Working through a nanobody against a MarR family regulator, change by change

The target is a DNA-binding MarR family transcriptional regulator from Micromonosporaceae, and the binder is a nanobody.

Target sequence, numbered from its first residue: MLFHQAAAARLGLSAGDLKTLELIAVDGPFSASELARRTGLTAAGITSVVGRLAAGGFVVRETDPADRRRAIIRATDTERPELAETFARLGQALGGVITEYEPAEQAAIVSYLHRMIEVLREQTIRLGSDPR
Starting nanobody, also numbered straight along the chain: QVQLVESGGGLVQAGGSLRLSCAASGAGSRFRVNTWFRQAPGKEREFVAAVFALGNIKTYLPSVKGRFTISRDNAKNTVYLQMSSLKPEDTAVYYCGGSHDSIAFFLKSPDYWGQGTQVTVSS

Predicted complex (target, then binder):
């Protein structure tokens, strides 16, 4: 949460807008209707977010080459050096913490983190499958 | 079921160029971070380059910065490493990696690895 807020501030975006941008960057491109389904935002909400992201140069709207009736939203290839500084500082901080441990301990910590991520992914899938 | 397949390696003279490709397939084969690592004989695997989907942020091993460029093509689900001004010390097996979480990158432990492609730079 806090890392996304700091990264968003560096880009002049809200945390919510940054999250939408990340979805487009990782899993895109998307139509507006696909984005609405993925985000739970209304059509007006999608228009607003995409408008802000396009105005900032983060996304473009294009005609789908495979279907000329369809417009898609794609993340641009523009590098963001201000975000690179933020990731570099995070990497230094995380690297500093891990070096306090012995190599065998580092391996155990990494193994535990990978397992924890898998458990959280599995529980998130179950929660999404359960209406409650 | 996620599969990463490297290609584009080979033999090249010093000063030459190569472009490596990393094609990803399977459910869950879209990543927050894509990486290239390399391993020379008798040495530890070392980080070469990474690209973050968010912000298209690129980071490089200092010794390759300015000579290598990492990029993504989401339409082809493929990551590239453009290598130029190659030196004999760049000789290694090059591996691509993919991470669903940025923490795995910072711990130098991607979730998935390819099989590797050999790059040999002759003097």
């Amino acid at each position: 949460m806090l890392f996304h807020q700091a990264a968003a501030a560096r880009l002049g975006l809200s945390a919510g807008d940054l999250k939408t941008l990340e979805l487009i960057a990782v899993d895109g491109p998307f139509s507006a209707s696909e984005l609405a389904r993925r985000t739970g935002l209304t059509a007006a909400g999608i228009t607003s977010v995409v408008g802000r992201l396009a105005a900032g140069g983060f996304v473009v709207r294009e005609t789908d080459p495979a279907d000329r009736r369809r417009a898609i939203i794609r993340a641009t290839d523009t590098e963001r050096p201000e975000l690179a500084e933020t990731f570099a500082r995070l990497g230094q901080a995380l690297g500093g913490v891990i070096t306090e441990y012995e190599p065998a301990e580092q391996a155990a910590i990494v193994s535990y983190l990978h397992r924890m991520i898998e458990v959280l992914r599995e529980q998130t899938i179950r929660l999404g499958s359960d209406p409650r | 079921q996620v599969q990463l397949v490297e290609s584009g390696g080979g033999l090249v003279q010093a000063g030459g160029s190569l472009r490596l490709s990393c094609a990803a397939s399977g459910a869950g084969s879209r990543f927050r971070v894509n990486t290239w690592f390399r391993q020379a004989p008798g040495k530890e695997r070392e980080f070469v380059a990474a690209v973050f989907a968010l912000g298209n942020i690129k980071t490089y091993l200092p010794s390759v910065k300015g000579r290598f460029t990492i990029s993504r093509d989401n339409a082809k689900n493929t990551v590239y490493l453009q290598m130029s001004s190659l030196k004999p010390e760049d000789t290694a097996v090059y591996y691509c990696g993919g991470s669903h979480d940025s923490i795995a990158f910072f711990l130098k432990s991607p979730d998935y690895w390819g099989q590797g492609t050999q790059v040999t730079v002759s003097s």

The complexes were modelled and the binding effects judged from how those predicted interfaces scored, so nothing here was measured, and whether any of these designs really binds is unknown.

Trial 1 combined F31E in CDR1, I57P in CDR2 and F106Y in CDR3, with the starting design as the running best. The calculation strongly disfavored the trio, and the start was kept. Before the changes, the binder's Phe31 only grazed target Val26, while Ile57 sat against target Leu83, Ala84 and Phe87, and Phe106 covered target Phe87, Leu90, Gly91 and Leu94. Afterwards the model gave no trustworthy placement of the nanobody, so there are no new contacts to compare. Proline restricts the backbone and glutamate adds a charge, and either might have contributed, but the trial can't separate them from F106Y.

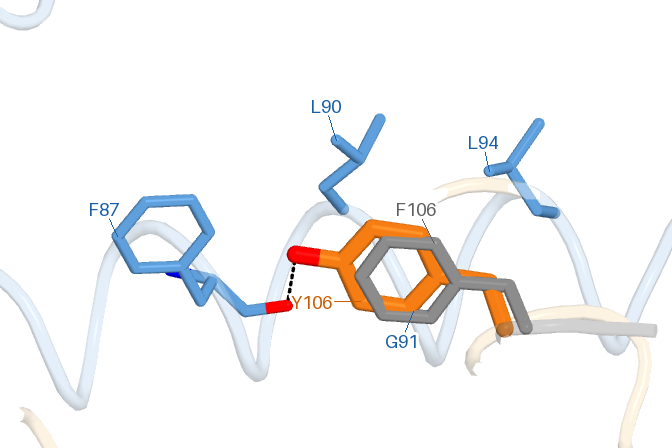
Close-up of F106Y, with the old side chain gray, the new one orange and target residues Phe87, Leu90, Gly91 and Leu94 in blue. The close-ups each come from a single predicted structure, whose polar contacts are dashed; some don't hold up in repeat predictions, and the text doesn't count them.

Trial 2 went back to the starting design and made R30G in CDR1 together with G55F in CDR2. The predicted loss was again large, and neither change was carried forward. The binder's Arg30 had used its side chain to hydrogen-bond the backbone of target Gly28, and Gly55 had made a backbone-to-backbone hydrogen bond with target Arg80. The new model could not be placed with confidence. Glycine has no side chain to replace arginine's hydrogen bond, which may be part of the loss, but how Phe55 would have fared alone is left open.

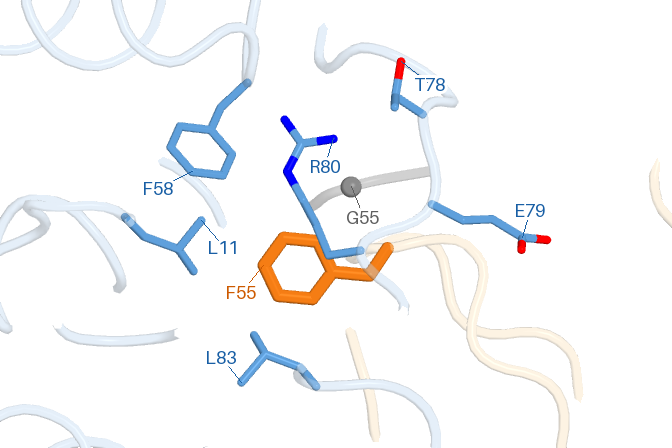
Close-up of G55F, with target residues Leu11, Phe58, Thr78, Glu79, Arg80 and Leu83.

Trial 3 changed R32K in CDR1, plus F52L and T59V in CDR2. Predicted affinity increased plainly over the starting design, so all three changes entered the running best. Lys32 kept the salt bridge that Arg32 had made with target Glu22, and added contact with target Val26. Leu52 still lay against target Phe87 and now reached target Phe3 as well, while residue 59 had no steady contact before or after. Two contacts disappeared, the Gly55 hydrogen bond to target Arg80 and the touch of binder Leu107 on target Ile98. A likely reason for the gain is that the positive charge facing Glu22 was preserved while nonpolar contact grew, though the three changes can't be ranked.

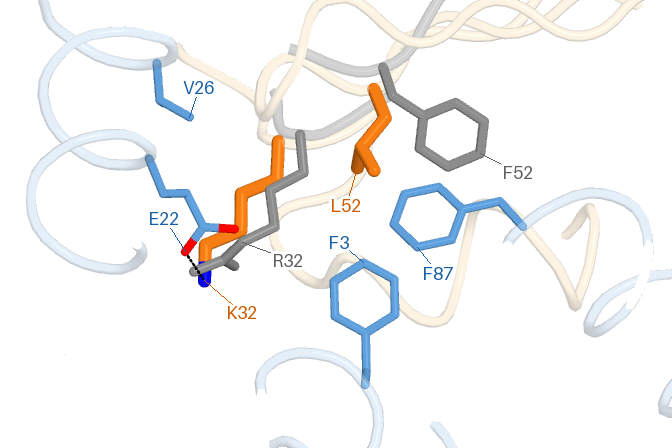
Close-up of R32K and F52L, with target residues Phe3, Glu22, Val26 and Phe87.

Trial 4 introduced F31N in CDR1, K58R in CDR2 and S109G in CDR3. Their combined predicted effect was strongly negative, and the running best stood. Phe31 had been a marginal contact near target Val26, Lys58 a light one near target Glu79, and Ser109 had hydrogen-bonded target His114 through its backbone. No dependable pose came out of the new model. K58R keeps the positive charge, so charge loss can't be the explanation there; the contacts don't show which change did the damage.

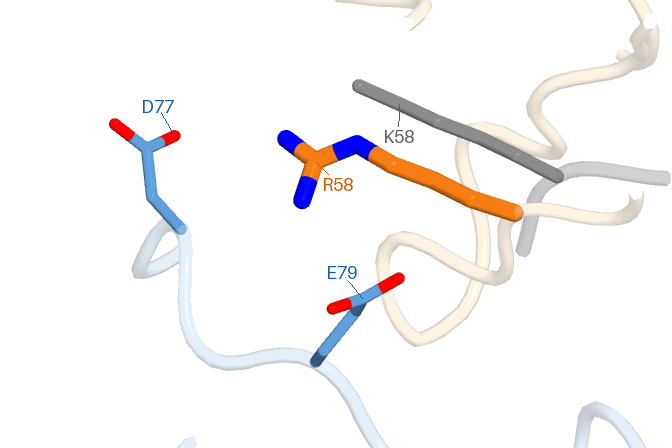
Close-up of K58R, with target residues Asp77 and Glu79.

Trial 5 tested K32Y and N34M in CDR1 with I103L in CDR3. Predicted affinity decreased, and the running best was retained. Tyr32 still touched target Glu22 and Val26 and formed a hydrogen bond to Glu22, but the salt bridge was gone. Residue 34 had no steady target contact either way. Leu103 touched target Leu113 and His114 as well as the Ile117 that Ile103 had already met, yet the binder's Ser109 lost its backbone hydrogen bond to His114. Swapping a charged partner of Glu22 for a neutral one probably hurt, although the other two changes may share the blame.

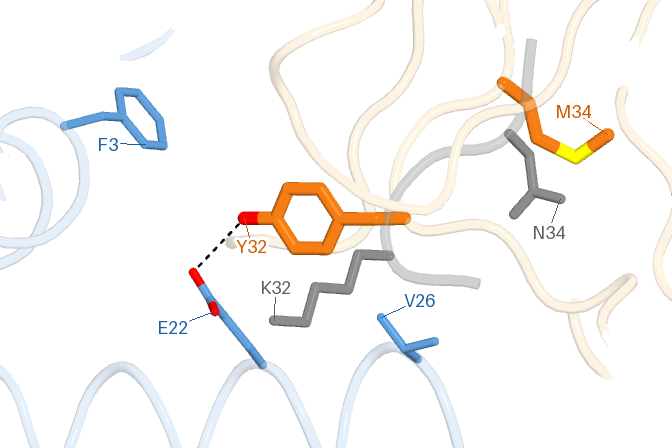
Close-up of K32Y and N34M, with target residues Phe3, Glu22 and Val26.

Trial 6 altered three CDR3 positions at once: D101L, S102M and F106V. The calculation saw essentially no difference, so the running best was left as it was. Leu101 rested on target Ile117 just as Asp101 had. Met102 gave up a hydrogen bond to target Glu22 but touched target Phe87 in addition to Phe3. Val106 was the clearest reduction, keeping target Leu90 and Gly91 but losing Phe3, Phe87 and Leu94. The smaller valine covers less surface, and the extra contact from Met102 may have offset that.

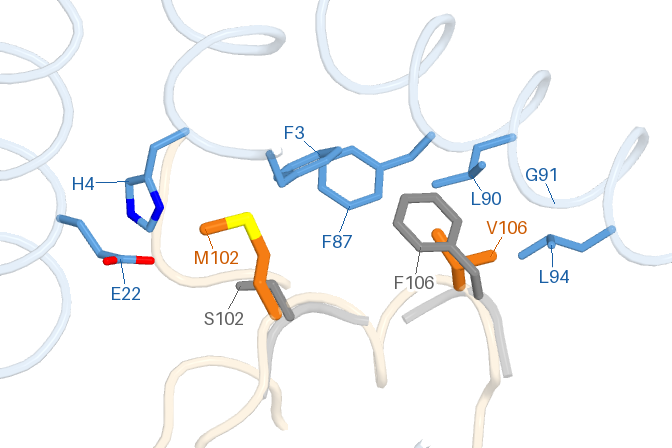
Close-up of S102M and F106V, with target residues Phe3, His4, Glu22, Phe87, Leu90, Gly91 and Leu94.

Trial 7 paired R30Y in CDR1 with L54I in CDR2. This was a predicted loss, and both changes were dropped. Arg30 had rested on target Val26, whereas Tyr30 only brushed Val26 and Asp27. Ile54 held on to target Leu18 and Glu22 but lost the contact Leu54 had made with Leu21. Leucine and isoleucine are equally greasy, so the difference at 54 is probably one of shape, and the share owed to R30Y is unknown.

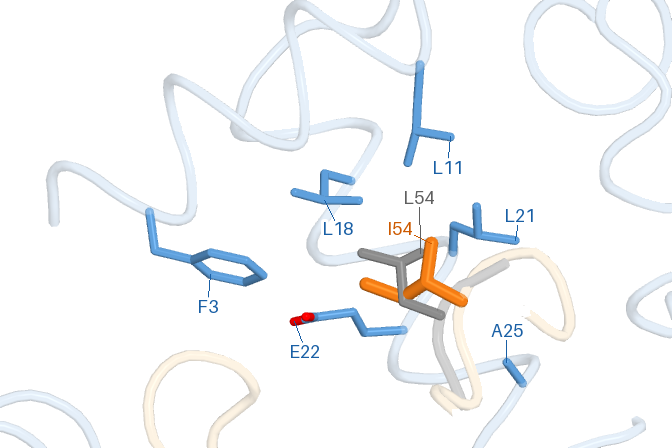
Close-up of L54I, with target residues Phe3, Leu11, Leu18, Leu21, Glu22 and Ala25.

Trial 8 brought together L54H in CDR2 with S99F and F106M in CDR3. The predicted effect was severely negative, and nothing was carried over. Leu54 had been seated on target Leu18, Leu21 and Glu22, and Phe106 on target Phe3, Phe87, Leu90, Gly91 and Leu94; Ser99 had no steady contact. The altered nanobody could not be positioned reliably. Histidine is more polar than leucine and so a doubtful match for two target leucines, but the other changes could matter just as much.

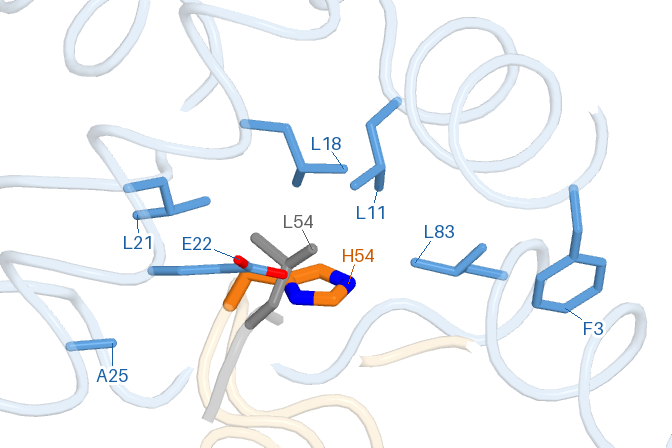
Close-up of L54H, with target residues Phe3, Leu11, Leu18, Leu21, Glu22, Ala25 and Leu83.

Trial 9 was a single change in CDR2, G55A. It was favored by the calculation, a clear predicted gain, and Ala55 joined the running best. The contacts hardly moved: Gly55 had lightly touched target Thr78, Arg80 and Leu83, and Ala55 lightly touched Leu11, Thr78 and Arg80. The small methyl group adds a little nonpolar surface, but these contacts don't really account for the size of the gain.

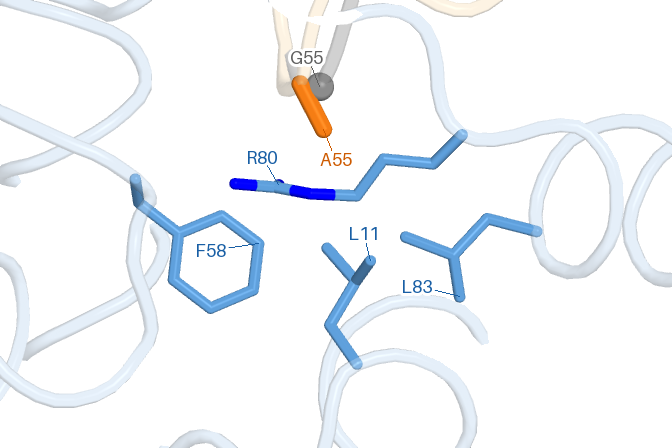
Close-up of G55A, with target residues Leu11, Phe58, Arg80 and Leu83.

Trial 10 made R30M and K32N in CDR1 and L52I in CDR2. Together they produced a large predicted loss, and the running best was unchanged. Met30 sat on target Val26, where Arg30 had made only light contacts, and Ile52 kept Leu52's place against target Phe87. At position 32, Asn still hydrogen-bonded target Glu22 and touched Val26, but the salt bridge was lost. Losing the positive charge opposite Glu22 is the most visible deficit, though it was not tested alone here.

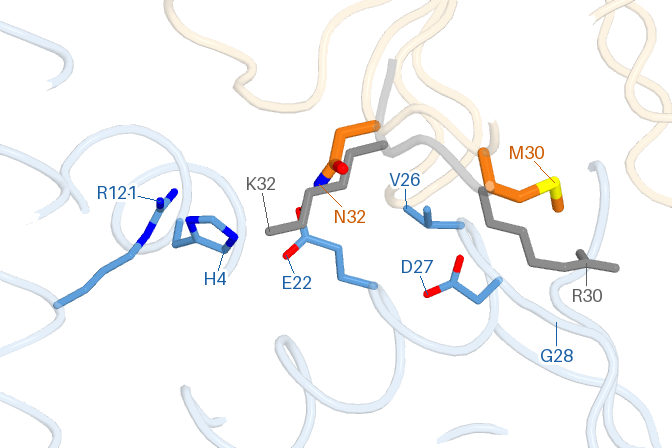
Close-up of R30M and K32N, with target residues His4, Glu22, Val26, Asp27, Gly28 and Arg121.

Trial 11 changed that CDR1 position by itself, with K32I. Predicted affinity fell, and Lys32 stayed. Ile32 kept only the contact with target Val26; the salt bridge and packing on Glu22 vanished. Nearby, the binder's Leu54 lost target Leu21 and Glu22, and framework residue Arg72 lost its hydrogen bond to the backbone of target Ala25. Since isoleucine can't pair with an acidic residue, the missing charge probably explains much of the drop.

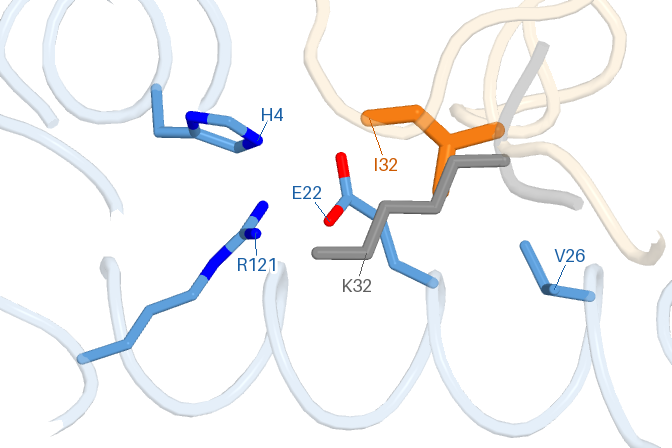
Close-up of K32I, with target residues Glu22, Val26, His4 and Arg121.

Trial 12 put A55F in CDR2 alongside F106Y in CDR3. The pair gave a predicted gain, and both became part of the running best. Phe55 met a broad greasy surface where Ala55 had barely touched anything: target Ala8, Leu11, Leu13, Leu18, Leu21, Phe58, Leu83 and Phe87. Tyr106 kept target Phe87, Leu90 and Leu94, gave up Gly91, and added packing on Met1 and a hydrogen bond to His4. The large aromatic ring among so many nonpolar residues is a plausible source of the gain, but the two changes were not separated.

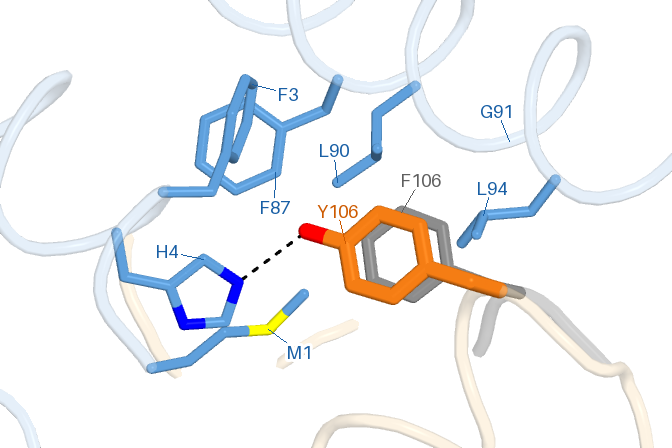
Close-up of F106Y, with target residues Met1, Phe3, His4, Phe87, Leu90, Gly91 and Leu94.

Trial 13 tried Y106D with S109G, both in CDR3. The calculation disfavored them heavily, and the running best held. Asp106 was left with a faint touch on target Gly91, in place of Tyr106's packing and hydrogen bond. Gly109 lost both of Ser109's hydrogen bonds to target His114, one from the backbone and one from the side chain. A charged aspartate is a poor substitute for an aromatic ring beside Phe87, Leu90 and Leu94, which likely contributed.

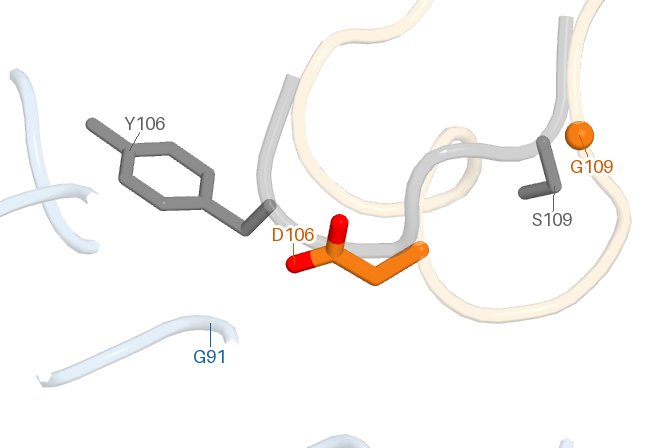
Close-up of Y106D and S109G, with the old binder laid onto the new pose and target residue Gly91 drawn.

Trial 14 isolated position 106 with Y106K. Again the predicted loss was large, and Tyr106 was kept. Lys106 had no steady target contact, and the whole nanobody shifted in the model. The binder's Arg30 lost its hydrogen bond to the backbone of target Gly28, and Leu54 lost His4 and Leu18. Lysine's charge probably suits this largely nonpolar patch badly.

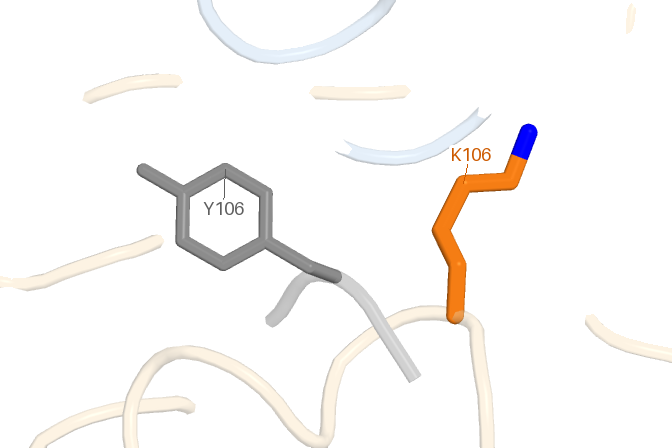
Close-up of Y106K, with the old binder laid onto the new pose and no target residue close enough to be drawn.

Trial 15 placed a smaller, uncharged residue at the same position, Y106T. The predicted effect was negative, though less so than with lysine, and the change was not adopted. Thr106 touched only target Gly91, losing Met1, Phe87, Leu90, Leu94 and the hydrogen bond to His4. Threonine is probably too small to cover what tyrosine covered.

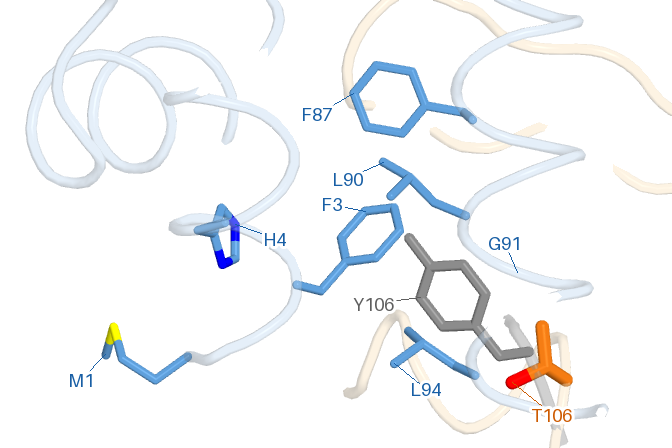
Close-up of Y106T, with target residues Met1, Phe3, His4, Phe87, Leu90, Gly91 and Leu94.

Trial 16 joined S102G and S109A in CDR3. It came out as a predicted loss, leaving the running best in place. Gly102 lost Ser102's light touch on target Met1 and His4. Ala109 kept the backbone hydrogen bond to target His114 but not the one made by serine's side chain, since alanine has no hydroxyl. Phe55 also lost target Ala8 and Phe87, so the cause may not be purely local.

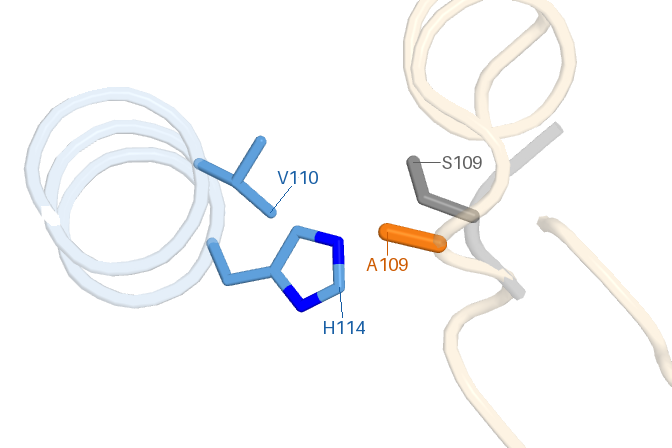
Close-up of S109A, with target residues Val110 and His114.

The overall best is therefore the design from trial 12, which carries R32K, F52L, G55F (by way of alanine), T59V and F106Y relative to the start. It is predicted to be far better than the starting nanobody, with a confidently modelled interface.

Final sequence: QVQLVESGGGLVQAGGSLRLSCAASGAGSRFKVNTWFRQAPGKEREFVAAVLALFNIKVYLPSVKGRFTISRDNAKNTVYLQMSSLKPEDTAVYYCGGSHDSIAFYLKSPDYWGQGTQVTVSS

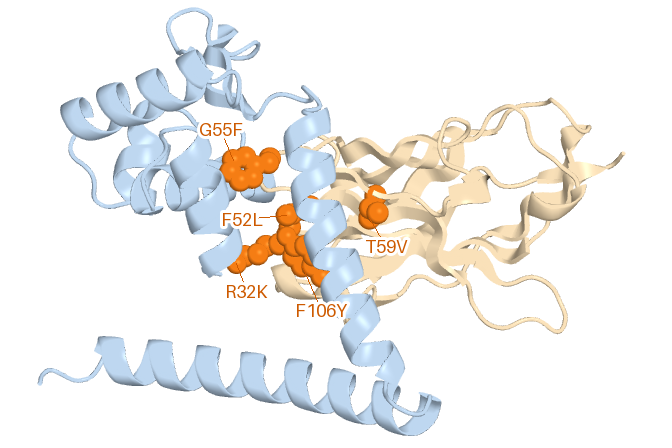
The whole final complex, with the target pale blue, the binder pale orange and the side chains that differ from the start shown as orange spheres.

What the predictions favor is a greasy CDR2 centre flanked by a few well-placed polar contacts. Position 55 carries much of it: alanine helped on its own, and phenylalanine, in the pair with F106Y, filled the nonpolar pocket around target Leu11, Leu18, Leu21 and Leu83. The same phenylalanine failed earlier beside R30G, so its benefit may depend on its surroundings. Leu54 and Ile57 support this region, and the replacements tried there (isoleucine or histidine at 54, proline at 57) all sat in losing combinations.

Position 32 wants a positive charge facing target Glu22. Isoleucine lost ground alone, and tyrosine and asparagine did so in company. Position 106 wants an aromatic side chain against target Phe87, Leu90 and Leu94. Lysine and threonine were each worse alone, and aspartate was worse alongside S109G; valine was tolerated once, in an earlier background with two other changes. Ser109 is best left alone for its hydrogen bonds to target His114, and Arg30 is worth keeping, although every test at those two positions included another change. Above all, avoid removing the charge at 32 or putting one at 106.